Scientist: The target is a Protein NO VEIN C-terminal domain-containing protein from Bacteroidota.

Target sequence: MKSVSFEIPTEQLNKLLEMYPNKGKNSDVGNIAVMVAELYFKSLDPDSIFTRGSIDLQVTSKGRTENYEIKGTEDADIAWAKLKVSSRQCYDELVAGMILIRVTNIRNAKVILHFMKYGEDFTMVEEPRWSIKKVSNK

Starting minibinder: GDEDDAAGSAAATARSVHSPAEIAKMRKQFEKELSDLKKDPGGLSPEDWRWSILYLEIMIPLLSQ

Predicted starting complex, target first:
């Protein structure tokens, strides 16, 4: 597992937290995490091109395109018990070798990006869920 | 391994990969992008515009100095 620190100067951190102020809100947590990841990749290659769907990140750099799953947390550690995958597509891509980036400590100046690979750094187990559906009657 | 100390920042990473001249170019490129985007959102949604503005405003100071 490779881990990289990222420090945000206080003025810029305050702006980021003003844009995404809701503690514990999954969309705010996710948006901060994706912003941190984009900043990191731009620091490596300023010509990086990003495509965002939902919470997924696609990075095109030096003629290569890579997909990343991004999972943020307000916790300082990886918080393994909070790491979930909710789509079959994301599960299949992770099994096939897509990198998971866990971004921790996201509301503080020093955040950490953990680059994780299925089989080497983590495994996945099924957790069944129940969907509530409208009764089909017409 | 764990001995590869991960204490660096994105700014420290950029400085370890790029020469000072390359970093100056990156900073100027981002400053121009920020200036252009403030003048013309270019069809971005308000949310995407705010994202891009904030992203550039964070990145430029990280590359300064």
């Amino acid at each position: 597992m490779k881990s990289v620190s990222f420090e945000i100067p206080t003025e810029q951190l305050n702006k980021l937290l003003e844009m995404y102020p809701n503690k514990g809100k999954n969309s705010d947590v996710g948006n901060i995490a994706v912003m941190v990841a984009e900043l990191y990749f731009k620091s490596l290659d300023p010509d990086s091109i990003f495509t965002r769907g939902s919470i997924d990140l696609q990075v095109t750099s030096k003629g290569r395109t890579e997909n990343y799953e991004i999972k943020g947390t307000e916790d300082a550690d990886i918080a393994w018990a909070k790491l979930k995958v909710s789509s079959r597509q994301c599960y299949d891509e992770l099994v096939a070798g897509m990198i998971l980036i866990r971004v921790t400590n996201i509301r503080n100046a020093k955040v950490i990006l953990h680059f994780m690979k299925y089989g080497e750094d983590f495994t996945m187990v099924e957790e069944p869920r129940w969907s509530i559906k409208k009764v089909s009657n017409k | 391994g764990d001995e590869d100390d991960a204490a660096g920042s994105a700014a420290a990473t950029a400085r370890s990969v790029h020469s000072p001249a390359e970093i100056a170019k990156m900073r100027k490129q981002f400053e121009k992008e920020l200036s252009d985007l403030k003048k013309d959102p270019g069809g971005l949604s308000p949310e995407d515009w705010r994202w891009s503005i904030l992203y550039l405003e964070i990145m430029i100071p990280l590359l300064s100095q």

Colleague: All structures and outcomes here are computed predictions, with no binding measurements behind them.

Scientist: What does A6R/E57W do to the binder?

Colleague: It is predicted to weaken binding. Neither the start nor this variant can be placed reliably on the target, so contacts offer no explanation. The start remains the working design.

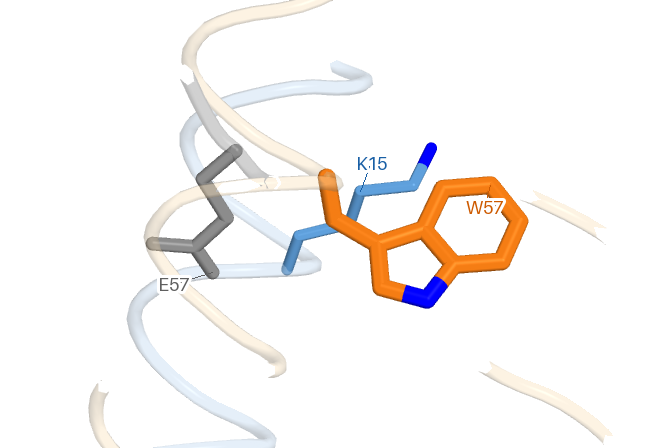
E57W near target Lys15, with the old binder laid onto the new pose; in close-ups, old side chains are gray, new ones orange and target residues blue. Here and below, any dashes link polar atoms that lie close in one sampled model; only those that persist from model to model count as bonds in the text.

Scientist: And Q29R/R50E/Y55F?

Colleague: Predicted affinity rises sharply, and this becomes the working design. A defined pose emerges, with binder Phe55 against target Glu38, Leu39 and Lys42. Binder Arg29 forms a salt bridge with target Asp47, and both lies against Pro46 and hydrogen-bonds to its backbone. Binder Glu50 only grazes target Met19. Removing the hydroxyl at 55 may suit a largely nonpolar patch, but no swap can be credited alone.

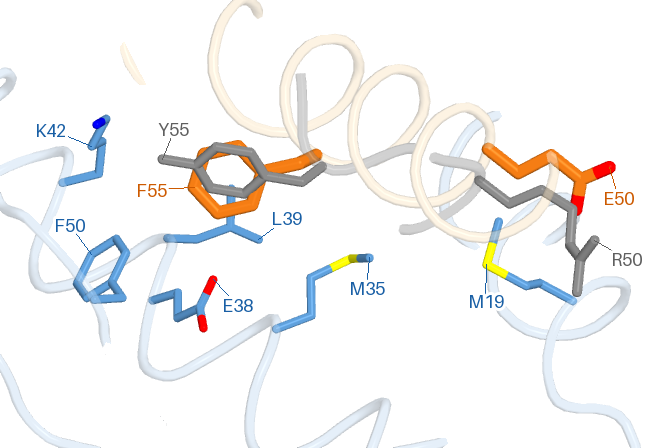
Y55F and R50E with target Met19, Met35, Glu38, Leu39, Lys42 and Phe50.

Scientist: What about W51K/Q65Y?

Colleague: That is expected to reduce affinity greatly, and the binder docks differently. Its Trp51 rests against target Tyr20, Asn31, Val34, Met35 and Arg52, whereas lysine just brushes Gln12. Tyrosine at 65 loses a faint contact with target Glu7. Giving up the broad indole surface is probably the greater cost.

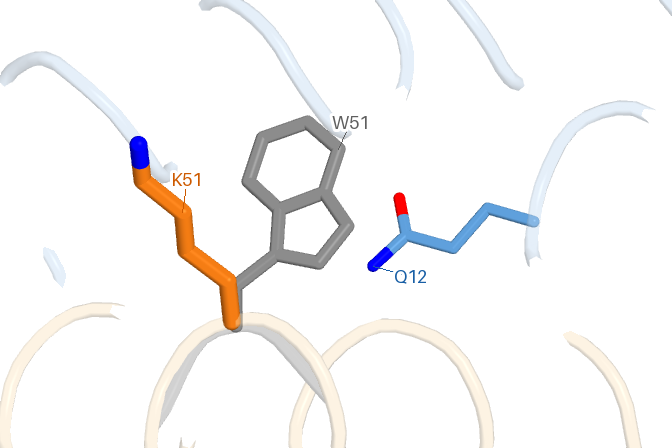
W51K with target Gln12, the old binder laid onto the new pose.

Scientist: How does T13R/E47R fare?

Colleague: It is predicted to improve binding, so both swaps join the working design. In the binder's first helix, Arg13 leans on target Tyr40, which threonine hardly reaches, though it also nears the like-charged Lys2. In the third helix, Arg47 hydrogen-bonds to the backbone of target Met19, where glutamate has no stable partner. Binder Trp51 trades target Tyr20, Asn31 and Val34 for Met19, and binder Phe55 adds target Met35.

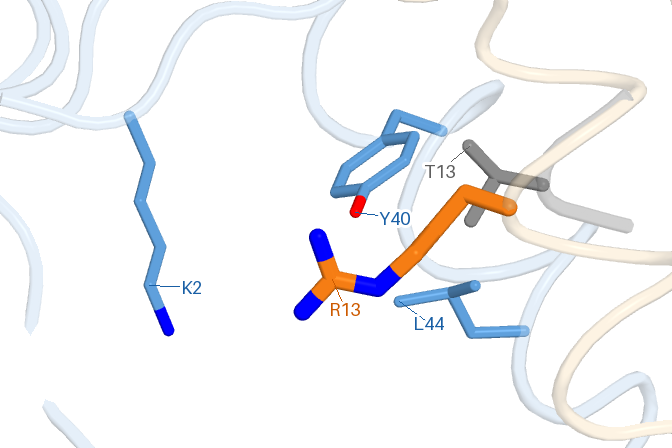
T13R with target Lys2, Tyr40 and Leu44.

Scientist: What happens with S9A/F55I?

Colleague: Predicted affinity falls steeply. Binder position 9 skims target Ser5 either way, which points toward 55. There isoleucine keeps target Met35, Leu39 and Lys42 but misses Glu38, perhaps because a short, branched side chain covers less than a ring. Binder Arg47 also loses its hydrogen bond.

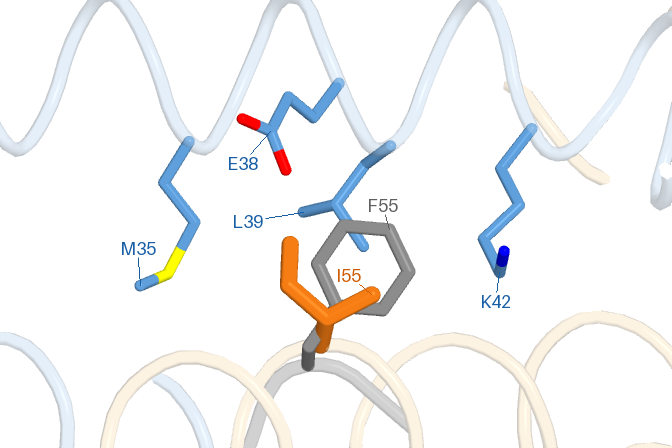
F55I with target Met35, Glu38, Leu39 and Lys42.

Scientist: And A7V/F30V?

Colleague: The pair is predicted to be deleterious. Ala7, in the binder's opening loop, fits against target Ser3 and Val4, while valine only grazes Ser3. In the second helix, shrinking Phe30 gives up target Lys42 and Pro46, and neighbouring Arg29 lets go of Pro46 too.

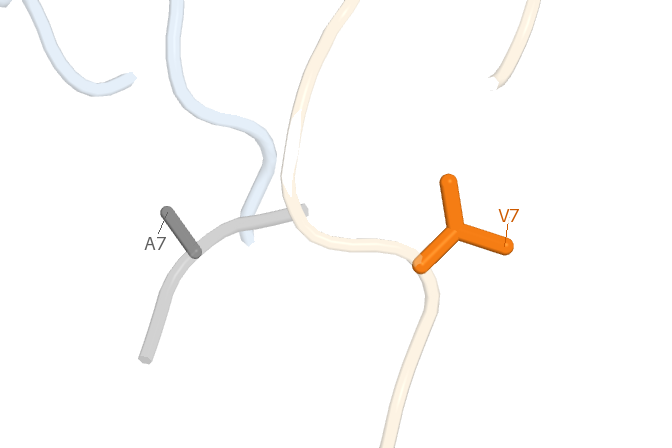
A7V, with the old binder laid onto the new pose and no target residue near enough to draw.

Scientist: What does D2E/F55Y give?

Colleague: It is predicted to weaken binding severely, leaving no reliable pose. Binder Asp2 has only a glancing contact with target Asp121, so the hydroxyl at 55 is the likelier cause. Burying a hydroxyl without a good partner is costly, and the poorly placed start also has tyrosine here.

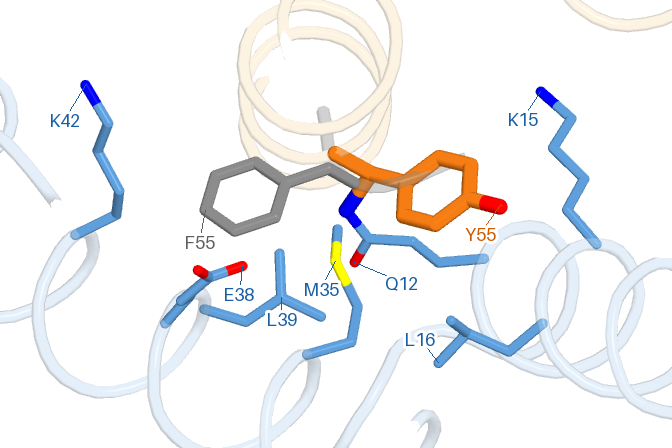
F55Y with target residues including Met35, Glu38, Leu39 and Lys42.

Scientist: How about R47Y/Q65Y?

Colleague: These swaps are expected to reduce affinity. Binder Tyr47 gives up the backbone bond to target Met19, though it lies against Met19 and Tyr20 and hydrogen-bonds to the latter. At the binder's end, Gln65 contacts target Glu7 and bonds to its backbone, and tyrosine does neither. Binder Glu57 also loses its bond to target Gln12, so the losses seem to outweigh the new packing.

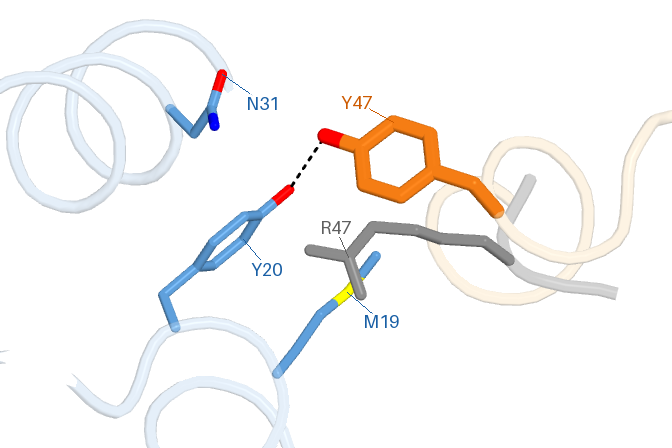
R47Y with target Met19, Tyr20 and Asn31.

Scientist: And A10V/F30M/L54I?

Colleague: Predicted affinity drops a long way, and the pose shifts. Binder Ala10 nestles against target Phe6 and Tyr40 and pairs its backbone with Ser5. Valine holds none of that, perhaps for lack of room. Binder Met30 keeps target Lys42 but not Pro46. Binder Leu54 reaches target Gln12, Lys15, Leu16 and Met35, while isoleucine meets only Met19 and Met35.

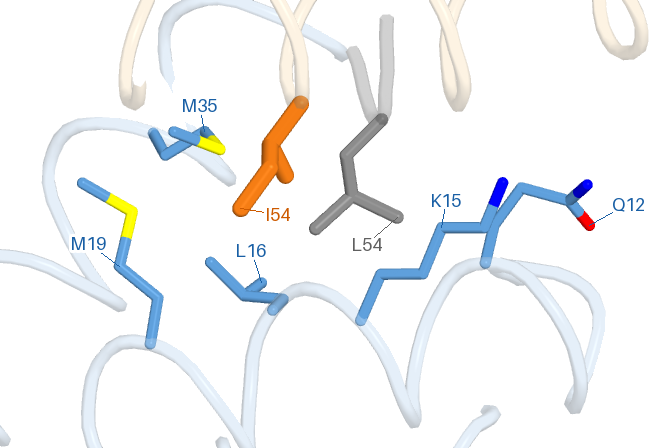
L54I with target Gln12, Lys15, Leu16, Met19 and Met35.

Scientist: What comes of A10P/L54Y/L63F?

Colleague: The combination is predicted to impair binding greatly, with a different docking arrangement. Proline has no backbone NH and bends a chain, which may spoil the pairing with target Ser5. Binder Tyr54 ends up far from leucine's site, by target Lys42, Ser43 and Pro46, and position 63 loses target Ser43.

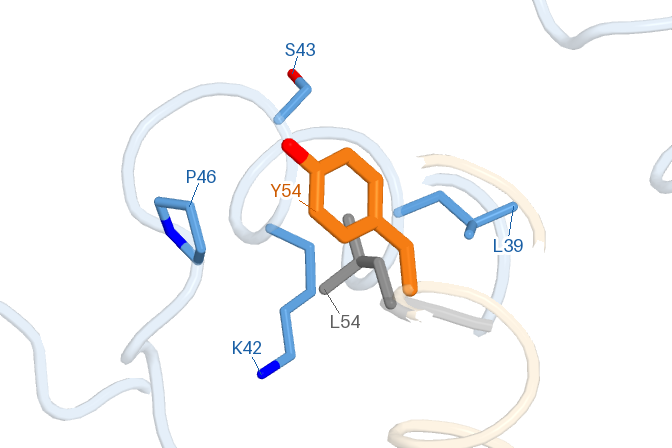
L54Y with target Leu39, Lys42, Ser43 and Pro46, the old binder laid onto the new pose.

Scientist: What about R13T/E50R/F55Y?

Colleague: Predicted affinity falls heavily, and no dependable pose survives. These return three binder positions to their starting residues, replacing side chains that meet target Tyr40, Met19 and the Leu39 patch. Tyr55 again accompanies an uncertain pose, though it has company in the blame.

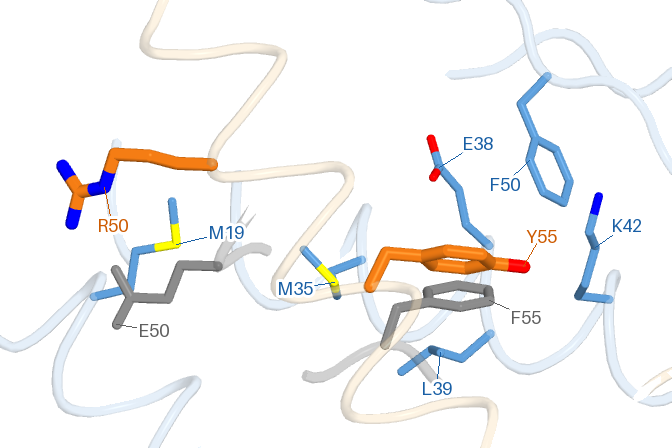
F55Y and E50R with target Met19, Met35, Glu38, Leu39, Lys42 and Phe50.

Scientist: And E3I/F55M?

Colleague: It is expected to reduce affinity substantially. Binder position 3 moves from target Ile78 to His114. Binder Met55 retains target Met35, Glu38 and Leu39 but misses Lys42, and binder residues 50 and 51 slip off target Met19. Being nonpolar may not be enough at 55 without the flat, rigid ring.

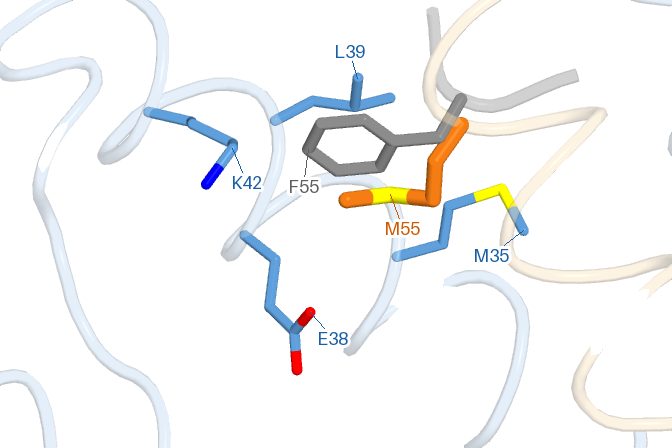
F55M with target Met35, Glu38, Leu39 and Lys42.

Scientist: How does F30Q/R47F/Q65K turn out?

Colleague: It is predicted to be strongly deleterious. Binder Gln30 scarcely reaches target Lys42 and Pro46, Phe47 cannot supply arginine's hydrogen bond, and Lys65 leaves target Glu7 despite their opposite charges. The pose shifts, and binder Gly8 and Ala10 lose their backbone pairing with target Ser5.

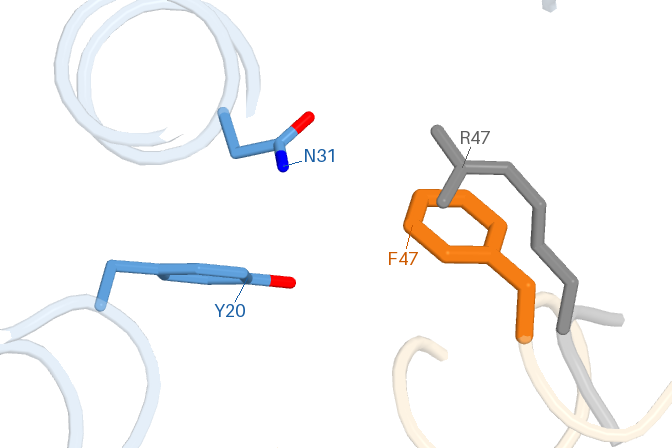
R47F with target Tyr20 and Asn31, the old binder laid onto the new pose.

Scientist: What does A7D/W51Y/F55L do?

Colleague: It is predicted to impair binding. Binder Tyr51 preserves tryptophan's contacts with target Met19 and Met35 and adds a hydrogen bond to Glu38. However, binder Leu55 retains only target Leu39, and Asp7 merely brushes target Ser3. Those losses could mask a tolerable swap at 51.

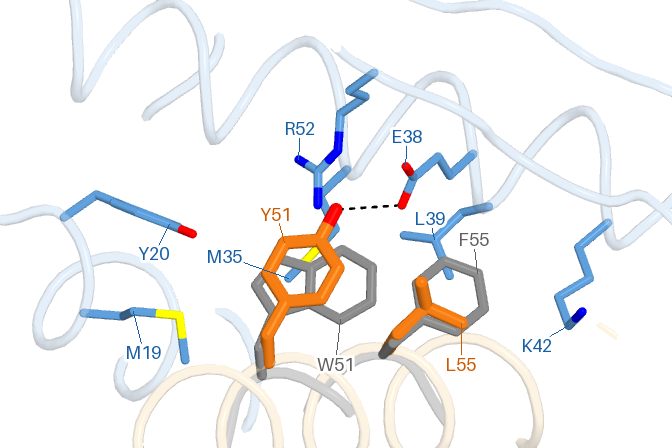
W51Y and F55L with target residues including Met19, Met35, Glu38, Leu39 and Lys42.

Scientist: And M26L/L54Y?

Colleague: Predicted affinity drops markedly, and the placement becomes uncertain. Binder Met26 normally lies across target Ser43 and Pro46, while Leu54 sits among target Gln12, Lys15, Leu16 and Met35. Both variants with Tyr54 lose the working pose, suggesting that the ring is too bulky, though neither isolates it.

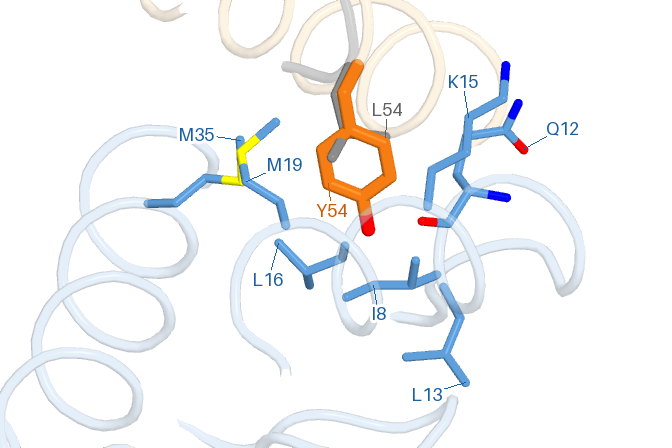
L54Y with target residues including Gln12, Lys15, Leu16 and Met35, the variant laid onto the earlier design's pose.

Scientist: What about A7Q/A10S?

Colleague: That is predicted to weaken binding considerably, with no trustworthy pose. Both binder alanines sit close to the target's first strand, Ala7 by Ser3 and Val4, and Ala10 by Ser5 and Phe6. Larger, more polar side chains may disturb that close fit.

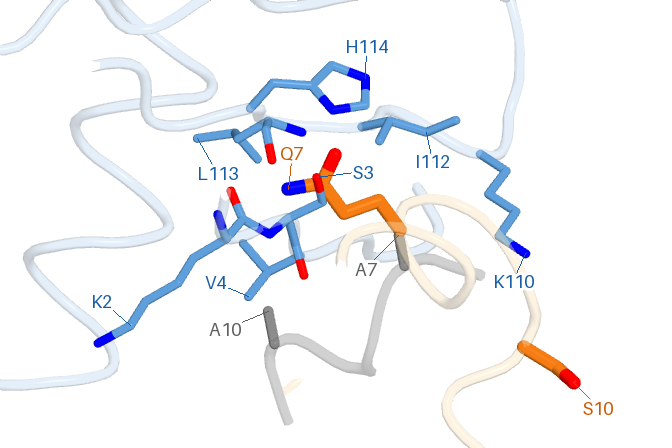
A7Q and A10S with target residues including Lys2, Ser3, Val4 and His114, the variant laid onto the earlier design's pose.

Scientist: How does D2F/A14P do?

Colleague: A large fall in affinity is predicted, and the binder has no settled position. Its Asp2 is peripheral, but Ala14 touches target Ser43 from the first helix. Proline may well distort that helix, which also carries Ala10 and Arg13.

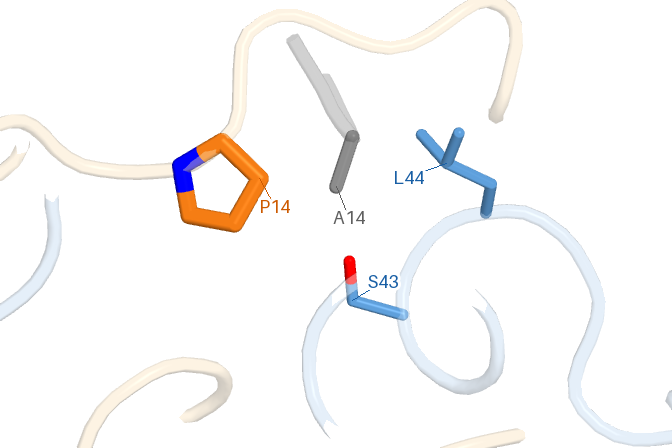
A14P with target Ser43 and Leu44, the variant laid onto the earlier design's pose.

Scientist: And E3I/R29K/L63F?

Colleague: They are expected to reduce affinity. Binder Lys29 keeps the charge but only skims target Pro46 and Asp47, suggesting that arginine's longer reach and multiple hydrogen-bond donors matter. Binder Ile3 loses target Ile78, while Phe63 meets target Ser43 just as leucine does.

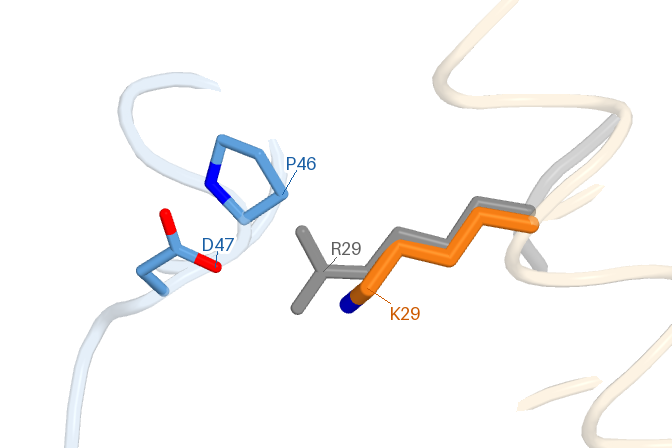
R29K with target Pro46 and Asp47.

Scientist: What happens with D4T/R29F/E57D?

Colleague: This is predicted to impair binding severely, leaving the pose unresolved. Binder Asp4 has only faint contacts to lose, but Phe29 cannot form a salt bridge with target Asp47. Aspartate at 57 may be too short to keep glutamate's hydrogen bond to target Gln12 and salt bridge with Lys15.

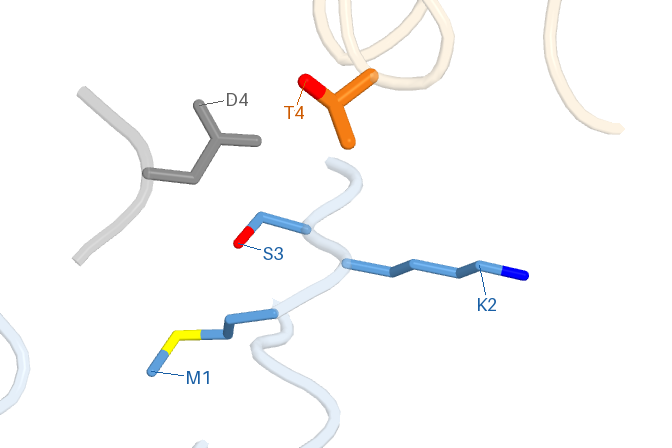
D4T with target Met1, Lys2 and Ser3, the variant laid onto the earlier design's pose.

Scientist: Which design comes out best overall?

Colleague: The one carrying T13R/Q29R/E47R/R50E/Y55F. It has a confidently modelled interface and is predicted to bind far more strongly than the start.

Final sequence: GDEDDAAGSAAARARSVHSPAEIAKMRKRFEKELSDLKKDPGGLSPRDWEWSILFLEIMIPLLSQ

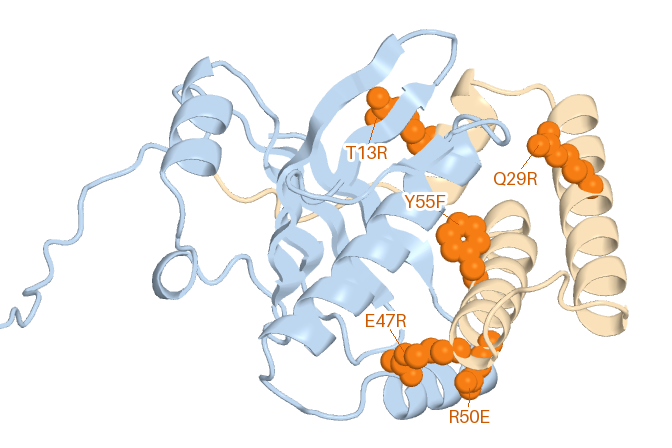
The final complex, with the target pale blue, the binder pale orange and side chains that differ from the start as orange spheres.

Scientist: So what does this target want from a binder?

Colleague: The predictions favor a largely nonpolar helix face against the target's helices: binder Phe55 on Met35, Glu38, Leu39 and Lys42, Leu54 beside Leu16, and a large aromatic at 51 over Met19 and Met35. Binder Ile58 and Met59 extend that face across target Leu39, while Met26 and Phe30 cover target Pro46.

They also favor small residues at binder positions 7, 8 and 10, where the backbone pairs with target Ser3 and Ser5, and an intact helix holding Arg13 against target Tyr40. Long polar side chains suit the rim: binder Arg29 for target Asp47, Arg47 for the Met19 backbone, Glu57 for Gln12 and Lys15, and Gln65 for Glu7.

Since every variant combines swaps, the individual preferences are inferences. With that caution, the predictions favor avoiding tyrosine or nonaromatic residues at binder position 55, tyrosine or isoleucine at 54, lysine at 51, smaller side chains at 30, replacements for Arg29, anything larger than alanine at 7 and 10, and proline in the first helix.